Biochemist: How does the starting design, an 82-residue minibinder, sit on its target, a DUF4364 family protein?

The target is: MTSTPQMIYKLMILYFLDSVNFPLSNAVISDYILDKGYTDYFTIQKALSELCEDELIESETSHKSTCYKLTDDGKQTLDCFHYELSPAIKNEIKEYLKEHFNTIIEMLSISSDYTRMRNNEYLVTMKITERDTLITEVKITVSSEEAARACCQGWEKNSSDIYSFVVKKLM

The starting design is: MSVEELFSLPDPPERPLEVLRRLYAKLYLGGRPEEVYGEMTPEEREIYDFVARSARSVREVRRRIRRRFFRLYRAFRRRRRR

Predicted structure:
């Protein structure tokens, strides 16, 4: 049984979302597929809508944009069918992510800071922001400045993994 | 093997599982339902119709097929993994 174009577009979207650890906007997903010239904007939006309706991806509408992430069913579907994507397409997706990694990261602001509170406690505030839209904010109270600095350094290295873990547990 | 056995046995043969896999792909990765039914092979349609006999809606048919496919696929992967 042969794969249809619609099936391939849906698998590409699943594969693209699986390749990152955080939700991606409609614009980011659409720009990839359109840049490669595979199909038109309407076809991509139809694929995204159908994937959401079938609960293979989830959408979240924030301040200015709709973002998407893979569900457990979507991940399992990708695991079952990823081989329907040719090695050439898989390599193209990986190369796109490498080539645009810094641009994607620059669209997200990763920040943290701490303030001293009474009793030598420190409140650490850690954020992920996409342009002027808050994606997540984590606050932790720690008992030393050394611990506060460690949190900030850990946030720089692990913020996307931490965000993904929180979303996975809560949803 | 019969369709009834596909939905009751814990580890069916590889060929009936492949038919179910293709049906799942058409339902969840393919086009709209009105187009998909006409594109099913006789083997795929037999599975779909079996579930449809006792389901109350197209949505229920799709959910039963999804749950059965995922359960069997995990069992199949476990046997091959060793």
């Amino acid at each position: 049984m042969t794969s249809t174009p619609q099936m391939i577009y849906k698998l590409m979207i699943l594969y693209f979302l699986d390749s990152v650890n955080f939700p991606l906007s409609n614009a980011v997903i659409s720009d990839y597929i359109l840049d490669k010239g595979y199909t038109d904007y309407f076809t991509i939006q139809k694929a995204l809508s159908e994937l959401c309706e079938d609960e293979l991806i989830e959408s979240e509408t924030s301040h200015k944009s709709t973002c998407y992430k893979l569900t457990d069913d979507g991940k399992q579907t990708l695991d079952c069918f990823h081989y329907e994507l040719s090695p050439a397409i898989k390599n193209e997706i990986k190369e796109y992510l490498k080539e645009h990694f810094n641009t994607i990261i620059e669209m997200l602001s990763i920040s943290s800071d701490y303030t001293r509170m009474r009793n030598n406690e420190y409140l650490v505030t850690m954020k992920i922001t996409e342009r002027d839209t808050l994606i997540t904010e984590v606050k932790i109270t720690v008992s030393s400045e050394e611990a506060a600095r460690a949190c900030c350094q850990g946030w720089e290295k692990n913020s996307s993994d931490i965000y993904s873990f929180v979303v996975k547990k809560l949803m | 093997m019969s369709v009834e056995e596909l939905f009751s046995l814990p580890d069916p043969p590889e060929r009936p599982l492949e038919v179910l896999r293709r049906l799942y792909a058409k339902l969840y990765l393919g086009g709209r339902p009105e187009e998909v039914y006409g594109e099913m092979t006789p083997e795929e349609r037999e599975i779909y119709d079996f579930v449809a006999r006792s389901a109350r809606s197209v949505r229920e048919v799709r959910r039963r097929i999804r749950r059965r496919f995922f359960r069997l696929y995990r069992a199949f992967r476990r046997r091959r993994r060793r």

Structural biologist: All structures and outcomes here are computed, not measured. The binder docks mainly through helices 2 and 5. On helix 2, Leu29 nestles among the target's Met7, Leu11, Thr77 and Phe81, and Tyr24 hydrogen-bonds to target Thr77. On helix 5, Phe69 lies against target Cys80 and Phe81, while Arg62 and Arg66 face the target's acidic Asp54, Glu55 and Asp73.

Biochemist: Would the R62K candidate bind less well than the starting design?

Structural biologist: No, it's predicted to bind better, and becomes the incumbent, the design that swaps are made on. Lysine keeps the salt bridge to target Asp54. Binder Arg59 gains a hydrogen bond to target Glu53's backbone and binder Arg21 meets target Tyr83, while binder Gly30 loses its backbone hydrogen bond to target Lys10. The shorter side chain may let the helix settle differently.

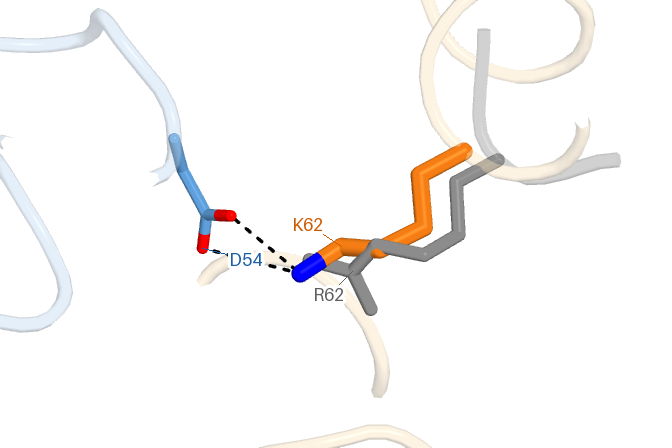
R62K beside target Asp54, with the old side chain gray, the new one orange and the target's residues blue. Dashes in these pictures mark polar contacts in a single prediction; the text counts only contacts that most of the models share.

Biochemist: What happens to binding if we go with E35A?

Structural biologist: It's roughly unchanged in the prediction, so the incumbent stays. On binder helix 3, Glu35 pairs with target Lys46 but also sits near target Glu50. Alanine removes both attraction and repulsion, which may cancel out.

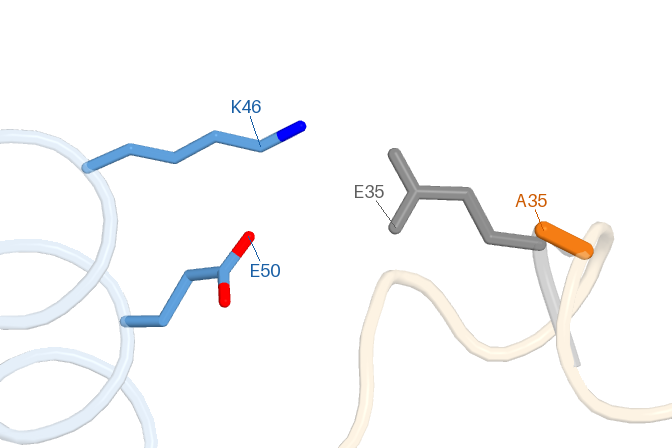
E35A with target Lys46 and Glu50.

Biochemist: Is R59N an upgrade over the incumbent?

Structural biologist: No, it's a predicted sideways move, and isn't kept. Asparagine on helix 5 gives up the hydrogen bond to target Glu53's backbone, and binder Arg63 loses its salt bridge to target Glu55. Both contacts seem dispensable.

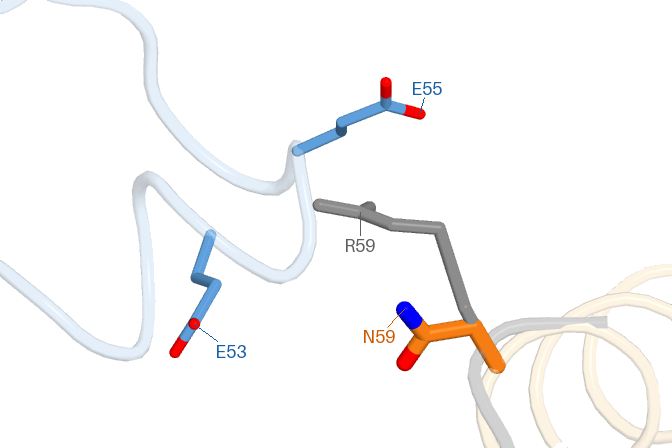
R59N with target Glu53 and Glu55.

Biochemist: Would A52R+K62R bind less well than the incumbent?

Structural biologist: Yes, it's expected to bind less well. Binder position 52, on helix 4, makes no lasting target contact either way. Arg62 still pairs with target Asp54, but binder Arg59 loses its hydrogen bond. Undoing the helpful lysine swap could explain the drop, though A52R may contribute.

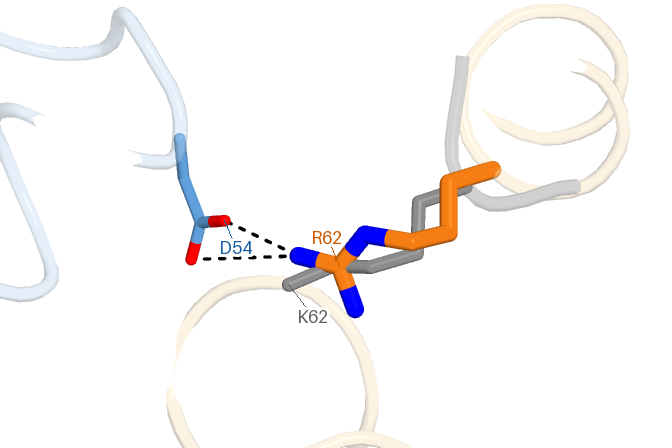
K62R beside target Asp54.

Biochemist: What happens with R21V+K62Y?

Structural biologist: Predicted binding gets much weaker. On helix 2, valine keeps Arg21's contact with target Phe81 but loses the packing and hydrogen bond with target Tyr83. Uncharged Tyr62 cannot replace lysine's salt bridge to target Asp54, which pairs with binder Arg32 instead. Either swap, or both, could be responsible.

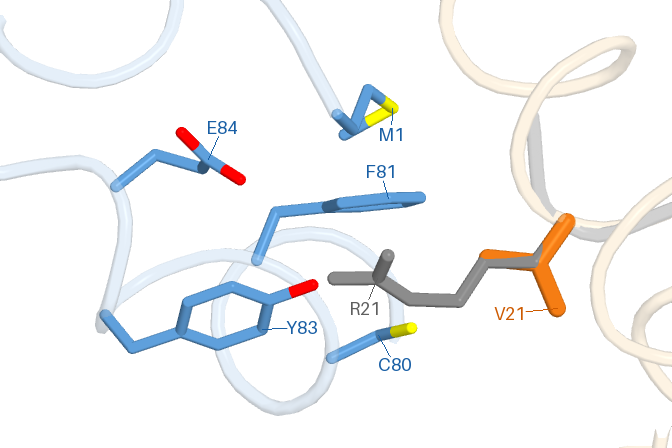
R21V with target Phe81, Tyr83 and their neighbours.

Biochemist: Is P42E an upgrade for binding?

Structural biologist: No, it's modelled as a sideways move. Neither proline nor glutamate holds a target contact from this spot on helix 4, and the incumbent still carries only R62K.

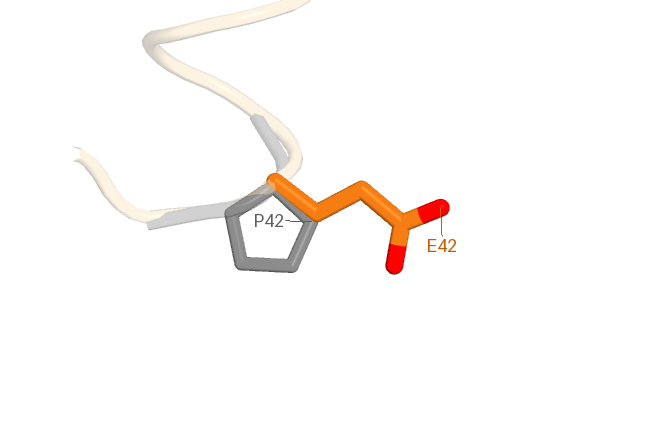
P42E, with no target residue close enough to draw.

Biochemist: Would the L27K candidate bind less well?

Structural biologist: Yes, far less well by prediction. Leu27, on binder helix 2, only grazes target Asp54, and the lysine version can't be placed reliably on the target, so contacts don't explain the loss. Perhaps leucine supports the binder's own fold, where a charge would be disruptive.

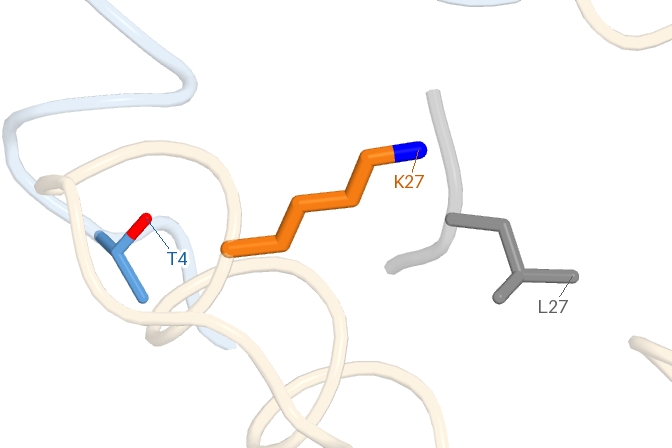
L27K laid onto the earlier design's pose, with target Thr4.

Biochemist: What happens if we go with R21L+F69L?

Structural biologist: Nothing really; computed binding is roughly unchanged, and the incumbent stands. Binder Leu21 loses arginine's hold on target Tyr83 but lies against target Cys80 and Phe81, the very residues that binder position 69 lets go of as leucine. One swap may compensate for the other by keeping that nonpolar patch covered.

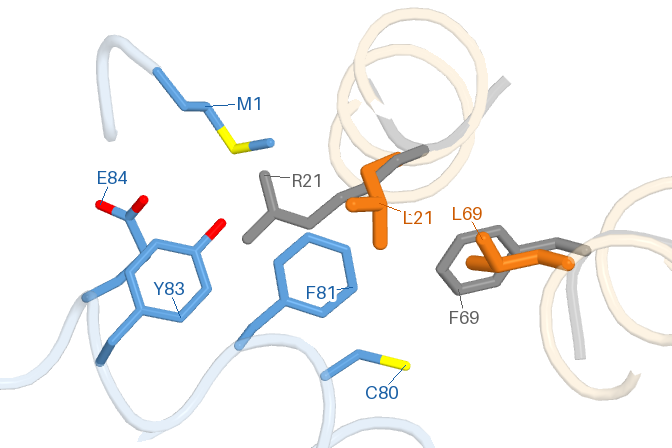
R21L+F69L with target Met1, Cys80, Phe81, Tyr83 and Glu84.

Biochemist: Is A25I an upgrade over the incumbent?

Structural biologist: No, it's a predicted downgrade. Ala25, on binder helix 2, fits against target Met1 and Phe81. Isoleucine also reaches target Met7, but binder Arg21 stops packing against target Tyr83, and binder Phe70 against target Asp73. The branched side chain may wedge the surfaces apart.

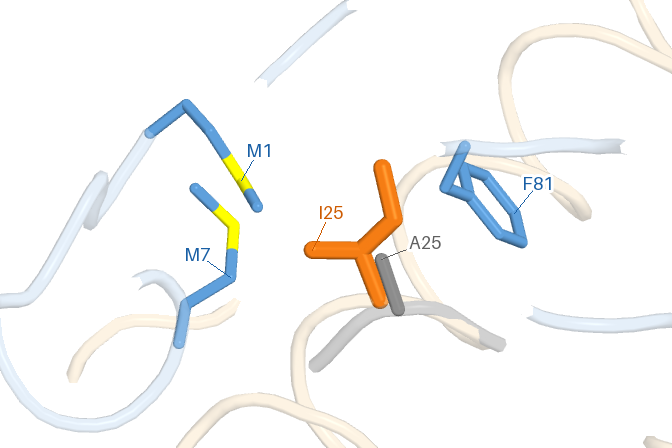
A25I with target Met1, Met7 and Phe81.

Biochemist: Would R71E+Y73H bind less well than the incumbent?

Structural biologist: No, it's predicted to bind better, and both swaps join R62K in the new incumbent. On helix 5, histidine rests against target Cys80 just as tyrosine does, and position 71 holds no target contact with either charge. Binder Phe70 even loses touch with target Thr77. The contacts don't explain the gain, and neither swap can take sole credit.

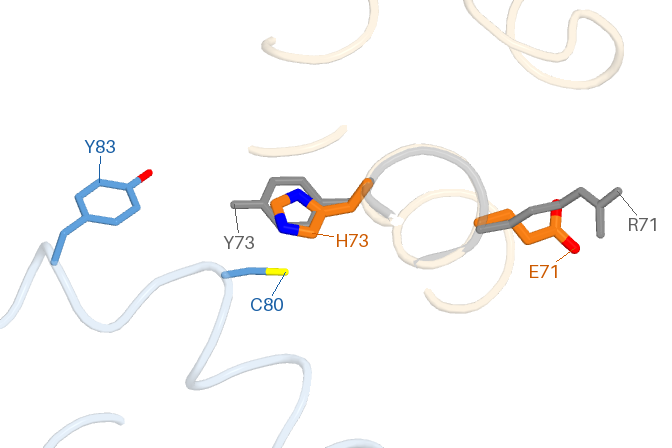
R71E+Y73H with target Cys80 and Tyr83.

Biochemist: What does S8Y do to binding?

Structural biologist: Modelled binding gets weaker, so serine stays. Neither side chain engages the target from helix 1, which leaves the cause unclear. The bulky ring might disturb the binder's own packing.

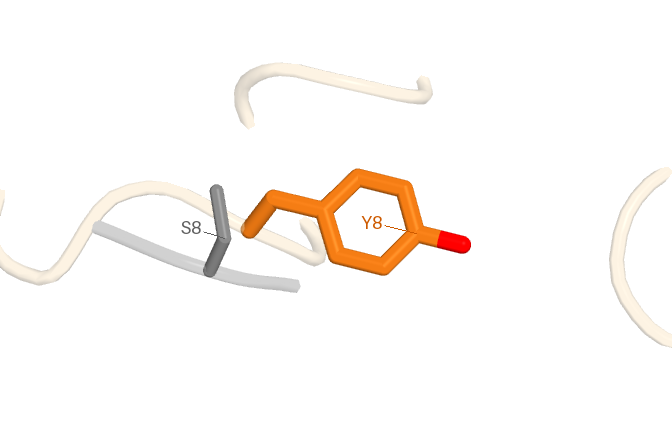
S8Y, with no target residue near enough to show.

Biochemist: Is R64L an upgrade?

Structural biologist: No, the prediction makes it a sideways move, so it's left out. Although it lies on helix 5, binder position 64 has no stable target contact as arginine or leucine.

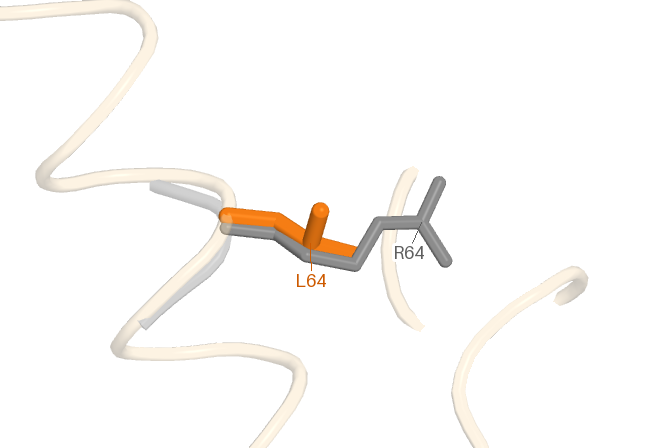
R64L, with no target residue within drawing range.

Biochemist: Would the R80L candidate bind less well?

Structural biologist: No, it's expected to bind about as well, and the incumbent holds. Neither residue engages the target from the far end of helix 5, so that charge seems unnecessary.

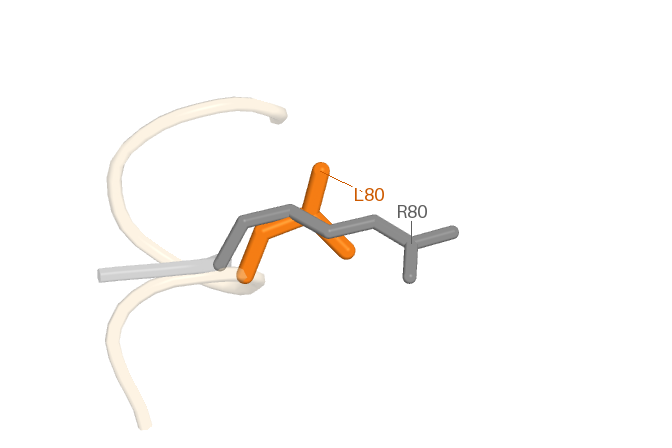
R80L, with no target residue close enough to appear.

Biochemist: What happens to binding with E4A+A55S?

Structural biologist: The prediction hardly moves, and neither swap is kept. Binder position 4 is on helix 1 and position 55 in a loop, both without persistent target contacts before or after.

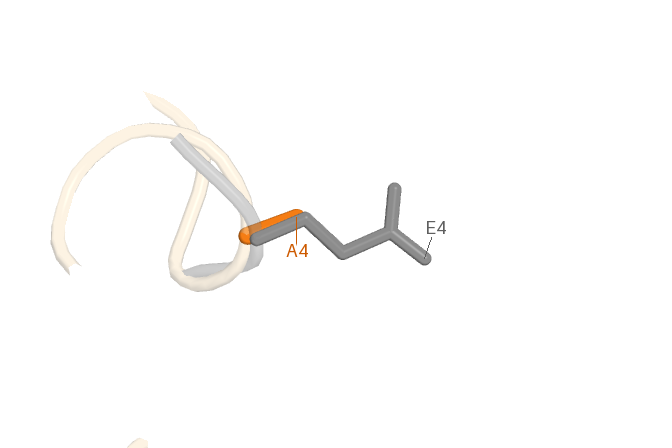
E4A, with no target residue near enough to draw.

Biochemist: Is E4A+R82Q an upgrade over the incumbent?

Structural biologist: No, it's another computed sideways move, also set aside. It removes charges from helix 1 and the binder's last residue, and neither site grips the target in either form.

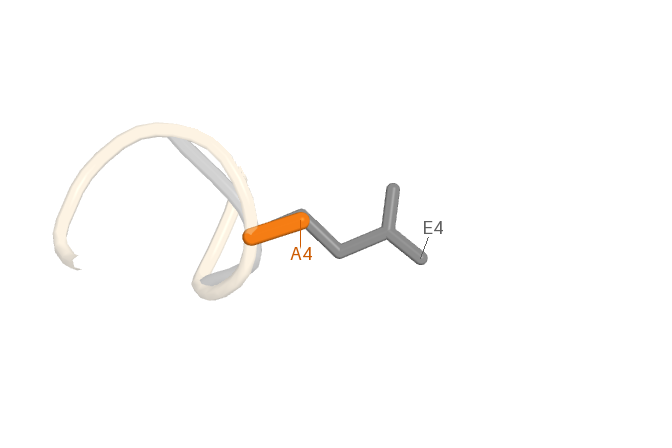
E4A in this pairing, with no target residue in range.

Biochemist: Would R22D bind less well than the incumbent?

Structural biologist: No, about as well by prediction, so arginine stays. On helix 2, arginine merely brushes target Met1, while aspartate packs against it. Neither forms a salt bridge with the target, which may be why reversing the charge matters little.

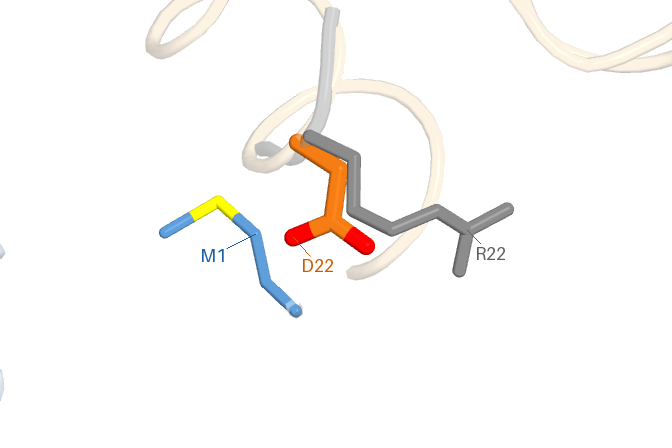
R22D beside target Met1.

Biochemist: What happens if we go with L27A?

Structural biologist: Predicted binding gets weaker. Alanine, like leucine, only skims target Asp54, and binder Tyr28 actually gains a backbone hydrogen bond to target Lys10, so the interface offers no clear cause. With lysine also faring poorly, I infer that helix 2 needs nonpolar bulk here for support.

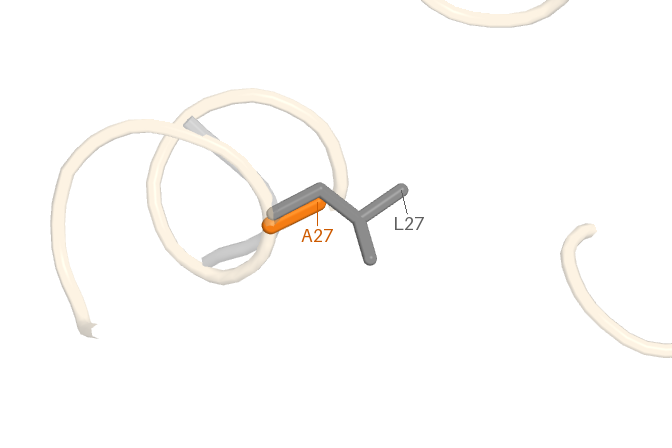
L27A, with no target residue close enough to show.

Biochemist: Is R21K+F70A an upgrade for binding?

Structural biologist: No, it's modelled as a downgrade. Binder Lys21 keeps arginine's contacts with target Phe81 and Tyr83, hydrogen bond included. Binder Phe70 lies against target Asp73 and Gln76, whereas alanine scarcely reaches the latter. Binder Arg66 also loses its bonds to target Asp54 and Glu55, and binder Phe69 leaves target Phe81. That suggests F70A loosens helix 5, though the swaps aren't tested separately.

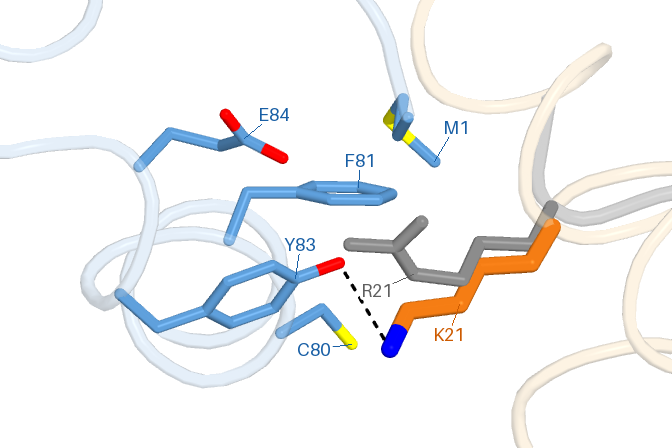
R21K with target Phe81, Tyr83 and nearby residues.

Biochemist: Which design comes out best overall?

Structural biologist: R62K+R71E+Y73H, which has a confidently modelled interface and is predicted to bind better than the start.

Its sequence is: MSVEELFSLPDPPERPLEVLRRLYAKLYLGGRPEEVYGEMTPEEREIYDFVARSARSVREVKRRIRRRFFELHRAFRRRRRR

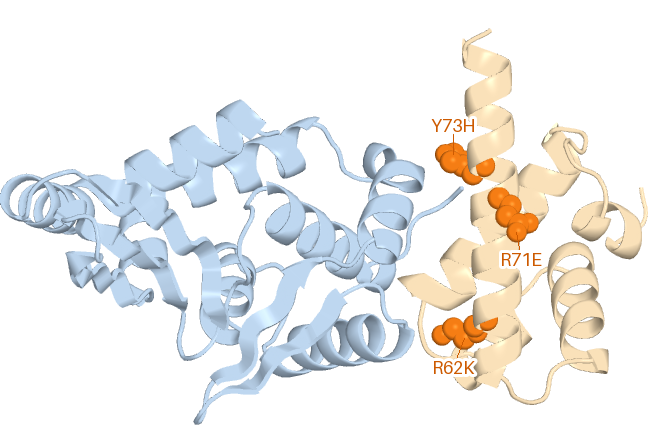
The whole final complex, with the target pale blue, the binder pale orange and the side chains changed by R62K+R71E+Y73H as orange spheres.

Biochemist: So what does this target want from a binder?

Structural biologist: The predictions favor nonpolar cover for the target's Met7, Leu11, Cys80 and Phe81, with positive charges facing its acidic residues. The binder's Tyr24, Ala25, Leu29 and Phe69 supply that cover, flanked by Arg21, Tyr28, Phe70 and His73. Its Arg32, Lys62, Arg63 and Arg66 supply the charges. Several of these, including Tyr24, Leu29 and Arg66, are never swapped, so their case rests on modelled contacts alone.

On the binder, the predictions prefer lysine to arginine at 62, small alanine to isoleucine at 25, and leucine at 27. They favor Glu71 and His73 as a pair, and probably a large side chain at 70. They argue against charging or shrinking position 27 and, less certainly, against giving up position 62's salt bridge. Most swaps away from the interface change little, but S8Y warns that a residue needn't touch the target to weaken predicted binding.